Designing an antibody Fv against the heme-degrading monooxygenase HmoA

The target is HmoA from Streptomycetaceae, possibly a single domain of it: MVLEIAAMEIRAGAEDEFTAAYAEVRRSVLTHPGVHEIRLVRGVESTSRFMLLVEWEDVSTHEKFRQSEQFQTWRWTLAPYLAAPSQGEHYRDV

The starting Fv, with heavy (HC) and light (LC) chains each numbered sequentially, is: VH: DVQLQESGPSLVKPSQTLSLTCSVTGDSIDNDAWSWIRKFPGNRLEYMGYVNKRNAALYNPSLKSRISITRDTSKNQYYLDLNSVTTEDTATYYCANGELKYWGQGTLVTVSA VL: DIVLTQSPATLSVTPGNSVSLSCRASQSVYSDLHWYQQKSHESPRLLIKAASIRESGIPSRFSGSGSGTDFTLSINSVETEDFGMYFCQQFIDFPSTFGGGTKLEIK

In silico complex, binder last:
Amino acid sequence: MVLEIAAMEIRAGAEDEFTAAYAEVRRSVLTHPGVHEIRLVRGVESTSRFMLLVEWEDVSTHEKFRQSEQFQTWRWTLAPYLAAPSQGEHYRDV
Amino acid sequence: DVQLQESGPSLVKPSQTLSLTCSVTGDSIDNDAWSWIRKFPGNRLEYMGYVNKRNAALYNPSLKSRISITRDTSKNQYYLDLNSVTTEDTATYYCANGELKYWGQGTLVTVSA
Amino acid sequence: DIVLTQSPATLSVTPGNSVSLSCRASQSVYSDLHWYQQKSHESPRLLIKAASIRESGIPSRFSGSGSGTDFTLSINSVETEDFGMYFCQQFIDFPSTFGGGTKLEIK
Repeated sequence: MVLEIAAMEIRAGAEDEFTAAYAEVRRSVLTHPGVHEIRLVRGVESTSRFMLLVEWEDVSTHEKFRQSEQFQTWRWTLAPYLAAPSQGEHYRDV
Repeated sequence: DVQLQESGPSLVKPSQTLSLTCSVTGDSIDNDAWSWIRKFPGNRLEYMGYVNKRNAALYNPSLKSRISITRDTSKNQYYLDLNSVTTEDTATYYCANGELKYWGQGTLVTVSA
Repeated sequence: DIVLTQSPATLSVTPGNSVSLSCRASQSVYSDLHWYQQKSHESPRLLIKAASIRESGIPSRFSGSGSGTDFTLSINSVETEDFGMYFCQQFIDFPSTFGGGTKLEIK
């Protein structure tokens, strides 16, 4: 089990549309083999900053997901709202 | 199954707006994202942008605010508008789906005085 | 933007021989690297998606390998219909970018 954490900076004024778009695509990601949980949280201090949290079986499962139609739909749906490229990293419990 | 066809002028004068239509058959444009790509003389390909199923578009920053990609579901068409063209915009223009699997045949647009 | 550098620019080959085409990314694209063929007066044709997945209808003599920054398209036993331009493309980051291409020509 690894946790992906990705910061997502959203264009000012696009936050509500982003949240609605995320809601449309999250279910298809959550049903992909080896995805255990997905959460999106919004900054309280920085209201255009979001953090995506995804629990993967392992890193190779995330890499396999990036070859799927679900990932293509995810990317094309959400990318128009981003103010900057999003990057994620994987973490383990200590 | 899915077929795309570009249409529009082959010659545009500098400072004018280049407007192209992509007609899609064999599927609804509501089922995918839709892209424009161009190929310059010398074989350089440039991804121009796309419009998605929610009518949200993302454009290559190299085109700044000159580009607009829109769609019309009732006609099953989507469109490219590129304003303030120069001779450097001379290229073959392609429409394609989001995965760049289905491509139109391309249309050469020449920008010349 | 992610720069994709293809080498060689031109590759001359006798039909029946095997070749490898290289694509190097300026930063990791993981496995999000796709290969296209474009013949004269035709639109690009998708050959390989996600570094190694052959598209339906693409002959088995085409294969892709690599991850991260270094990718290879291999053509075993080149046939005369294989001559033309080959491009790599990434869409891990926006804008999508293409390599400068490799021209495969008859020796």

All structures and effects on binding here are computed by a predictive model rather than measured.

What does LC F91T do in CDR-L3? It is expected to enhance affinity and becomes the current lead. LC Phe91 lies against target Arg75 and hydrogen-bonds to it through the backbone. Threonine keeps that bond and adds one from its hydroxyl, while LC Asp32 gains a salt bridge to target Arg66. A small polar group may suit this charged patch better than a ring.

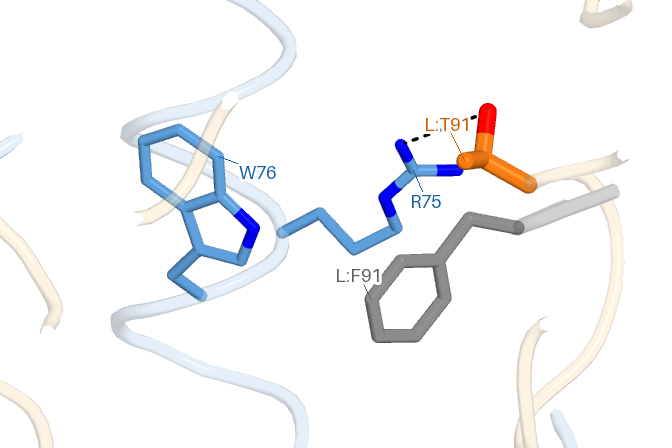
LC F91T near target Arg75 and Trp76, with the old side chain gray, the new one orange and the target blue. The close-ups each come from a single predicted structure, whose polar contacts are dashed; the text counts only contacts that most of the models share.

How does LC T91S compare? Computed binding stays about level, so threonine remains. Serine keeps only the backbone bond to target Arg75, but LC Asp32 forms a salt bridge with that arginine, perhaps making up the difference.

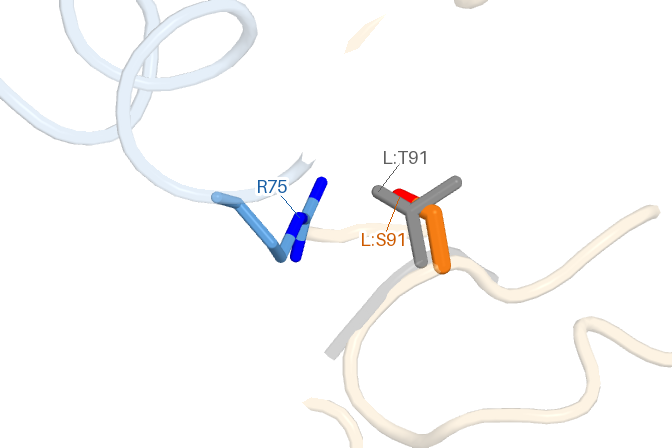
LC T91S beside target Arg75.

What comes of HC A33L + LC S52N, in CDR-H1 and CDR-L2? The pair is predicted to stabilize the complex, and both are kept. Leucine offers target Trp76 more hydrophobic surface than alanine, and LC Asn52 hydrogen-bonds to target Gln67, where serine had no steady contact. HC Asn52 trades its bond to the target's Trp76 backbone for one to Tyr81, HC Glu99 shifts from target Trp76 to Glu69, and LC Asp32 pairs with target Arg75. Neither replacement can be credited alone.

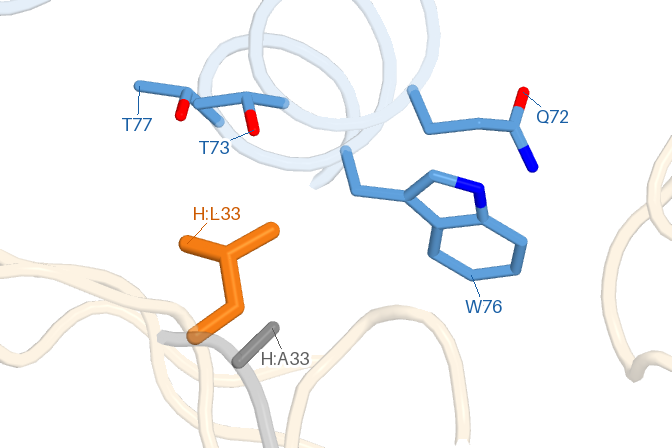
HC A33L among target Gln72, Thr73, Trp76 and Thr77.

And HC A57V + LC I92H, in CDR-H2 and CDR-L3? This mutant is superior by the score and becomes the current lead. HC Val57, like the alanine before it, only grazes target Pro80. LC His92 lacks the backbone bond that isoleucine made to target Arg75 and sits loosely near Arg66, Arg75 and Trp76. LC Asp32 gains a hydrogen bond to target Gln72, but the replaced residues' own contacts do not explain the improvement.

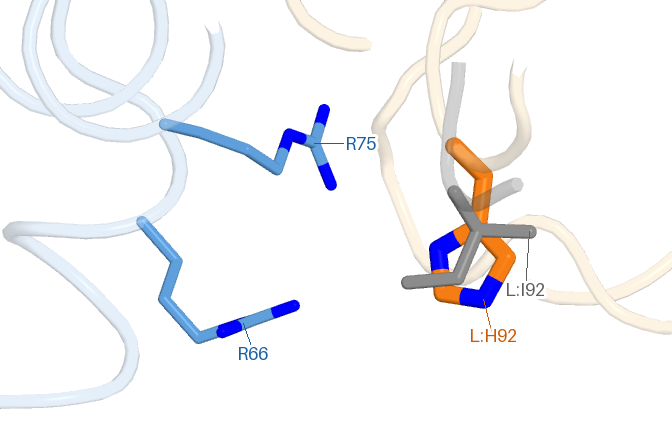
LC I92H near target Arg66 and Arg75.

What is the effect of LC F94Y in CDR-L3? It is expected to reduce affinity, so phenylalanine stays. LC Phe94 rests on target Trp76, whereas tyrosine here meets Ala79, and LC Asp32 loses its bond to target Gln72. The added hydroxyl finds no partner, which may make it a poor fit for this nonpolar surface.

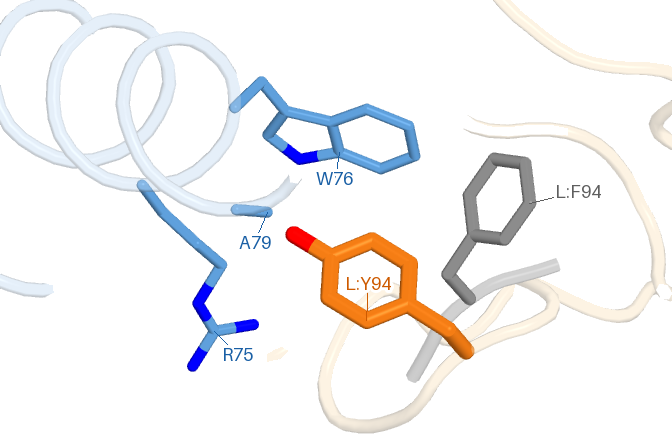
LC F94Y with target Arg75, Trp76 and Ala79.

How does HC L33V + LC T91I fare? It is predicted to be tolerated, with no real gain, and is not adopted. Valine still touches target Trp76. Isoleucine keeps the backbone bond to target Arg75 but has no hydroxyl for the bond LC Thr91 now makes to Gln72. HC Asn52 returns to the target's Trp76 backbone from Thr77 and Tyr81, and HC Glu99 leaves target Glu69. Both sites seem to allow some variation among branched side chains.

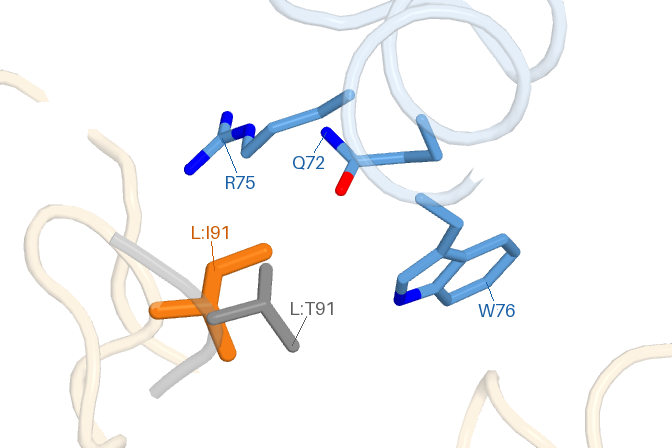
LC T91I near target Gln72, Arg75 and Trp76.

What about HC L33M + LC T91N at the same sites? Computed binding goes down, and the current lead stands. Methionine still meets target Trp76, and asparagine keeps the bonds to Gln72 and Arg75 while also touching Trp76. HC Asn52 shifts as in the previous mutant, HC Arg54 swaps its salt bridge with target Glu17 for a hydrogen bond to Tyr81, and LC His92 bonds to target Arg66. The lost salt bridge may matter, but the contacts give no clear cause.

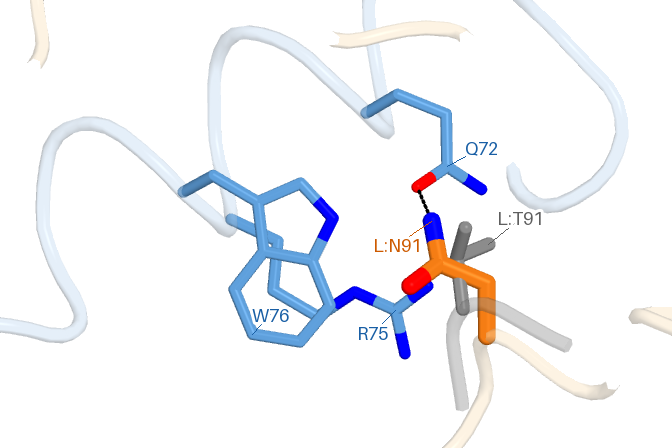
LC T91N beside target Gln72, Arg75 and Trp76.

What happens with HC Y50F + HC R54S in CDR-H2? The pair is predicted to be severely damaging and is dropped. Phenylalanine still covers target Trp76 and Pro80 but lacks the hydroxyl that bonds to the Trp76 backbone. HC Arg54 forms salt bridges with target Glu17 and Glu24 and lies along Ala20 and Ala21, while short, neutral serine hardly reaches Glu24 or Tyr81. Both losses could contribute.

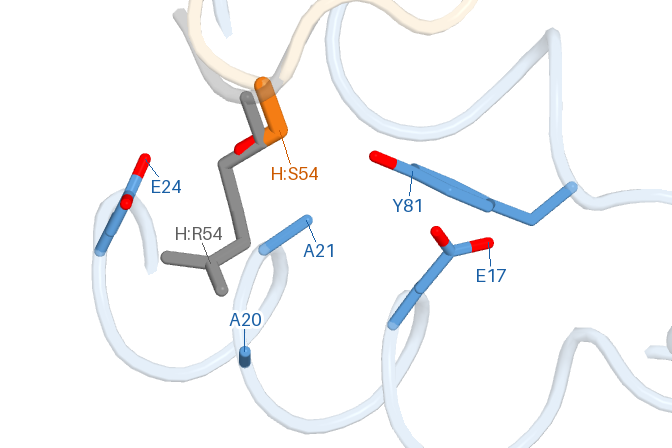
HC R54S facing target Glu17, Ala20, Ala21, Glu24 and Tyr81.

Where does HC A56N + LC K49R, in CDR-H2 and the framework, leave the design? It is far inferior by the score, and neither is kept. HC Ala56 nestles against target Pro80 and Tyr81. Asparagine keeps the Pro80 contact and bonds to Tyr81, but HC Tyr50 leaves Pro80 and HC Asn52 loses its bonds to Thr77 and Tyr81, suggesting crowding. LC Arg49 retains lysine's charge yet exchanges the salt bridge with target Glu69 for a bond to the Gln67 backbone. New hydrogen bonds from HC Asn52, HC Arg54 and LC His92 apparently cannot compensate.

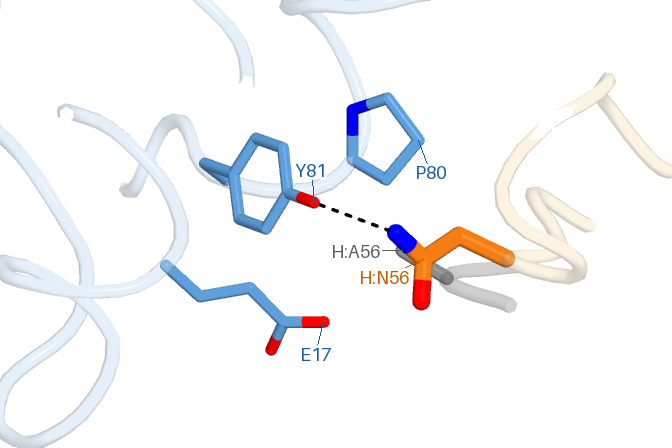
HC A56N with target Glu17, Pro80 and Tyr81.

What does LC K49G + LC I53G + LC F94Y do? It is predicted to destabilize the complex greatly and is set aside. The glycines, in and beside CDR-L2, remove the salt bridge to target Glu69 and the packing against Gln67, and LC Ala50 loses its backbone bond to Gln67. They may also loosen the loop. LC Tyr94 stays on target Trp76 this time, so leaving the tryptophan is not an inevitable consequence of that replacement, which was already unfavorable alone.

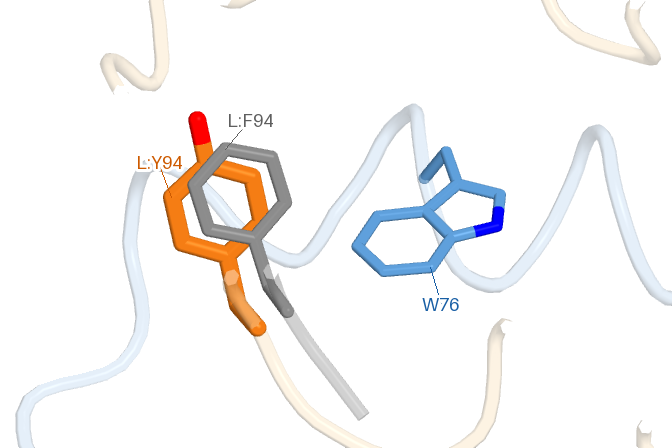
LC F94Y beside target Trp76.

How does HC A56F + HC L58P perform in CDR-H2? Computed binding falls steeply, so the current lead is unchanged. The original alanine and leucine together cover target Ala79, Pro80 and Tyr81. The mutant has no reliable predicted placement, so its contacts are unknown. A ring may be too bulky here, and proline may distort the backbone.

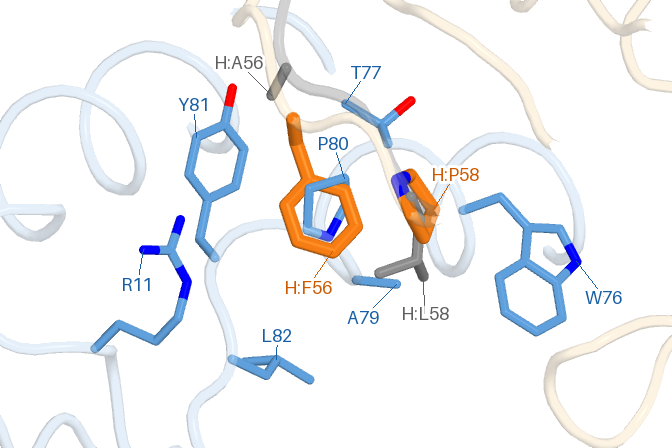
HC A56F + HC L58P laid onto the earlier design's pose, near target Trp76, Ala79, Pro80 and Tyr81.

And HC Y50K + HC L58I + HC E99K, across CDR-H2 and CDR-H3? These are expected to reduce affinity sharply and are discarded. The binding arrangement is again too uncertain to read. HC Lys99 could in principle relieve repulsion from target Glu69, but HC Lys50 replaces the ring on target Trp76 and Pro80 with a charge, and isoleucine reshapes the side chain covering Ala79 and Pro80. Their separate effects are unknown.

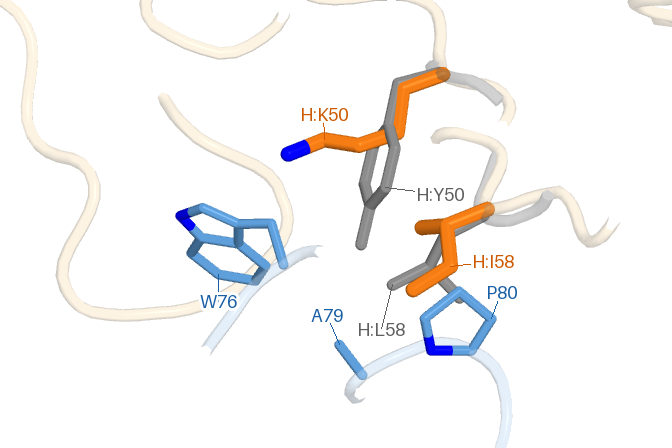
HC Y50K + HC L58I laid onto the earlier design's pose, with target Trp76, Ala79 and Pro80.

What follows from HC G98I + HC E99P + LC Y30E, in CDR-H3 and CDR-L1? The combination is predicted to be advantageous and becomes the current lead. Isoleucine reaches target Trp76, where glycine made no steady contact. Proline still touches target Glu69 but removes the negative charge beside it. LC Glu30 forms a salt bridge with target Arg66, whereas tyrosine had no regular partner, and LC His92 gains a backbone bond to target Arg75. Each replacement makes chemical sense, though none is tested alone.

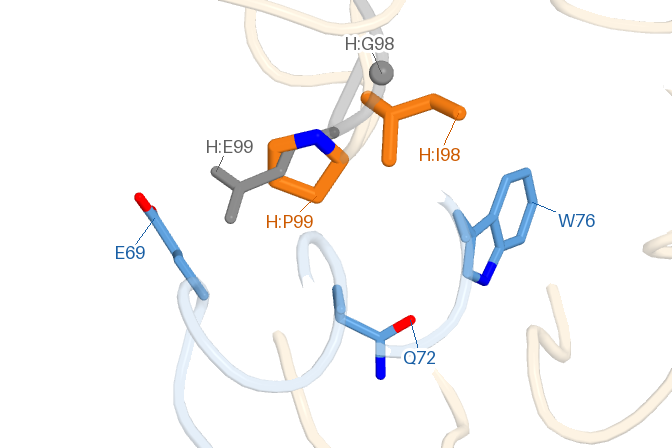
HC G98I + HC E99P near target Glu69, Gln72 and Trp76.

What is the result of HC Y50L + LC D32W + LC H92D? The mutant is inferior by the score and is not retained. Leucine loses tyrosine's hydrogen bond and only brushes target Trp76 and Pro80. In CDR-L1, tryptophan gives up aspartate's salt bridges to target Arg66 and Arg75 and its bond to Gln72, instead bonding to the Arg66 backbone and lying on Gln67, Ser68 and Gln72. LC Asp92 adds a salt bridge to target Arg75, but LC Ala50 and LC Asn52 lose their bonds to Gln67, and HC Pro99 leaves Glu69. The losses seem to outweigh the new contacts.

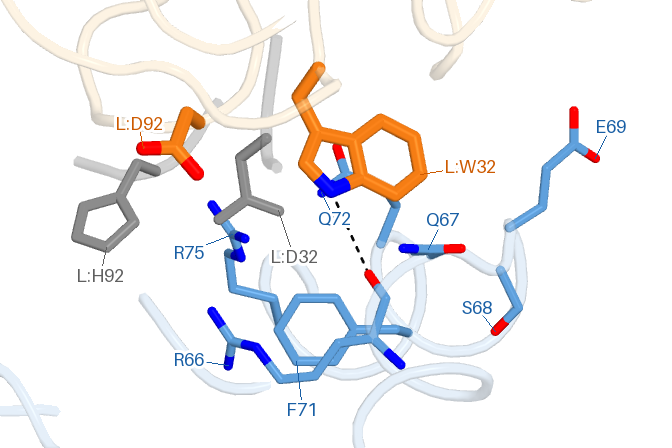
LC D32W + LC H92D with target Arg66, Gln67, Ser68, Gln72 and Arg75.

How does HC N52F + LC E30S + LC H92S turn out? Computed binding drops a long way, and the current lead holds. Phenylalanine touches target Thr77 but cannot make asparagine's hydrogen bonds to the Thr77 backbone and Tyr81. Nearby, HC Arg54 loses target Glu17, Ala20 and Ala21, although HC Lys53 pairs with Glu24. The serines forfeit the salt bridge to target Arg66 and the backbone bond to Arg75. Weakened polar contacts on both chains probably account for the decline.

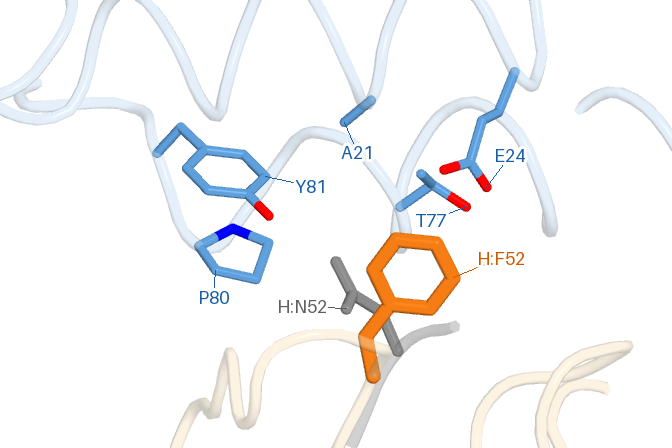
HC N52F near target Ala21, Glu24, Thr77, Pro80 and Tyr81.

Which design is best overall? It carries HC A33L + A57V + G98I + E99P and LC Y30E + S52N + F91T + I92H, and is far superior to the start by the score, with a confidently predicted interface. Its sequence is: VH: DVQLQESGPSLVKPSQTLSLTCSVTGDSIDNDLWSWIRKFPGNRLEYMGYVNKRNAVLYNPSLKSRISITRDTSKNQYYLDLNSVTTEDTATYYCANIPLKYWGQGTLVTVSA VL: DIVLTQSPATLSVTPGNSVSLSCRASQSVESDLHWYQQKSHESPRLLIKAANIRESGIPSRFSGSGSGTDFTLSINSVETEDFGMYFCQQTHDFPSTFGGGTKLEIK

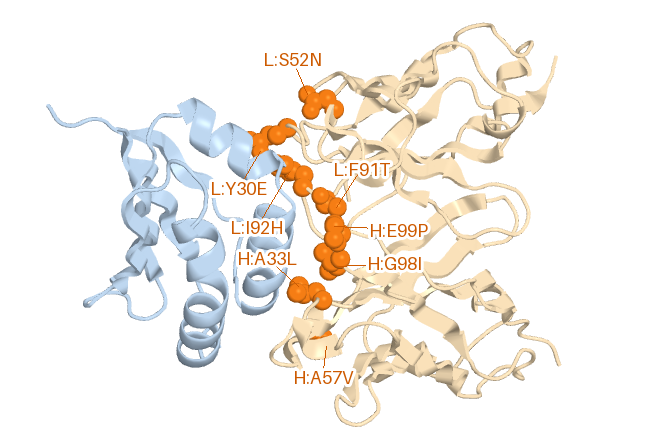
The final complex, with the target pale blue, the binder pale orange and the side chains that differ from the start as orange spheres.

What does this target want from a binder? The predictions favor a hydrophobic cradle for target Trp76, built from HC Leu33, Tyr47, Tyr50 and Ile98, with HC Tyr50 also bonding to its backbone. Next to it, small HC Ala56 and aliphatic HC Leu58 cover target Ala79, Pro80 and Tyr81, while HC Asn52 bonds to Thr77 and Tyr81.

Around this core they favor complementary charges: HC Arg54 for target Glu17 and Glu24, LC Glu30 and Asp32 for the Arg66 and Arg75 patch, and LC Lys49 plus an uncharged HC position 99 for Glu69. LC position 91 does well with a small threonine or serine, and LC Ala50, Asn52 and Ile53 hold target Gln67.

They disfavor tyrosine at LC 94 and combinations that remove salt bridges, replace HC Tyr50, or put bulk or proline into CDR-H2. Most of these preferences come from replacements made together, so they are firmer as a pattern than at any single position.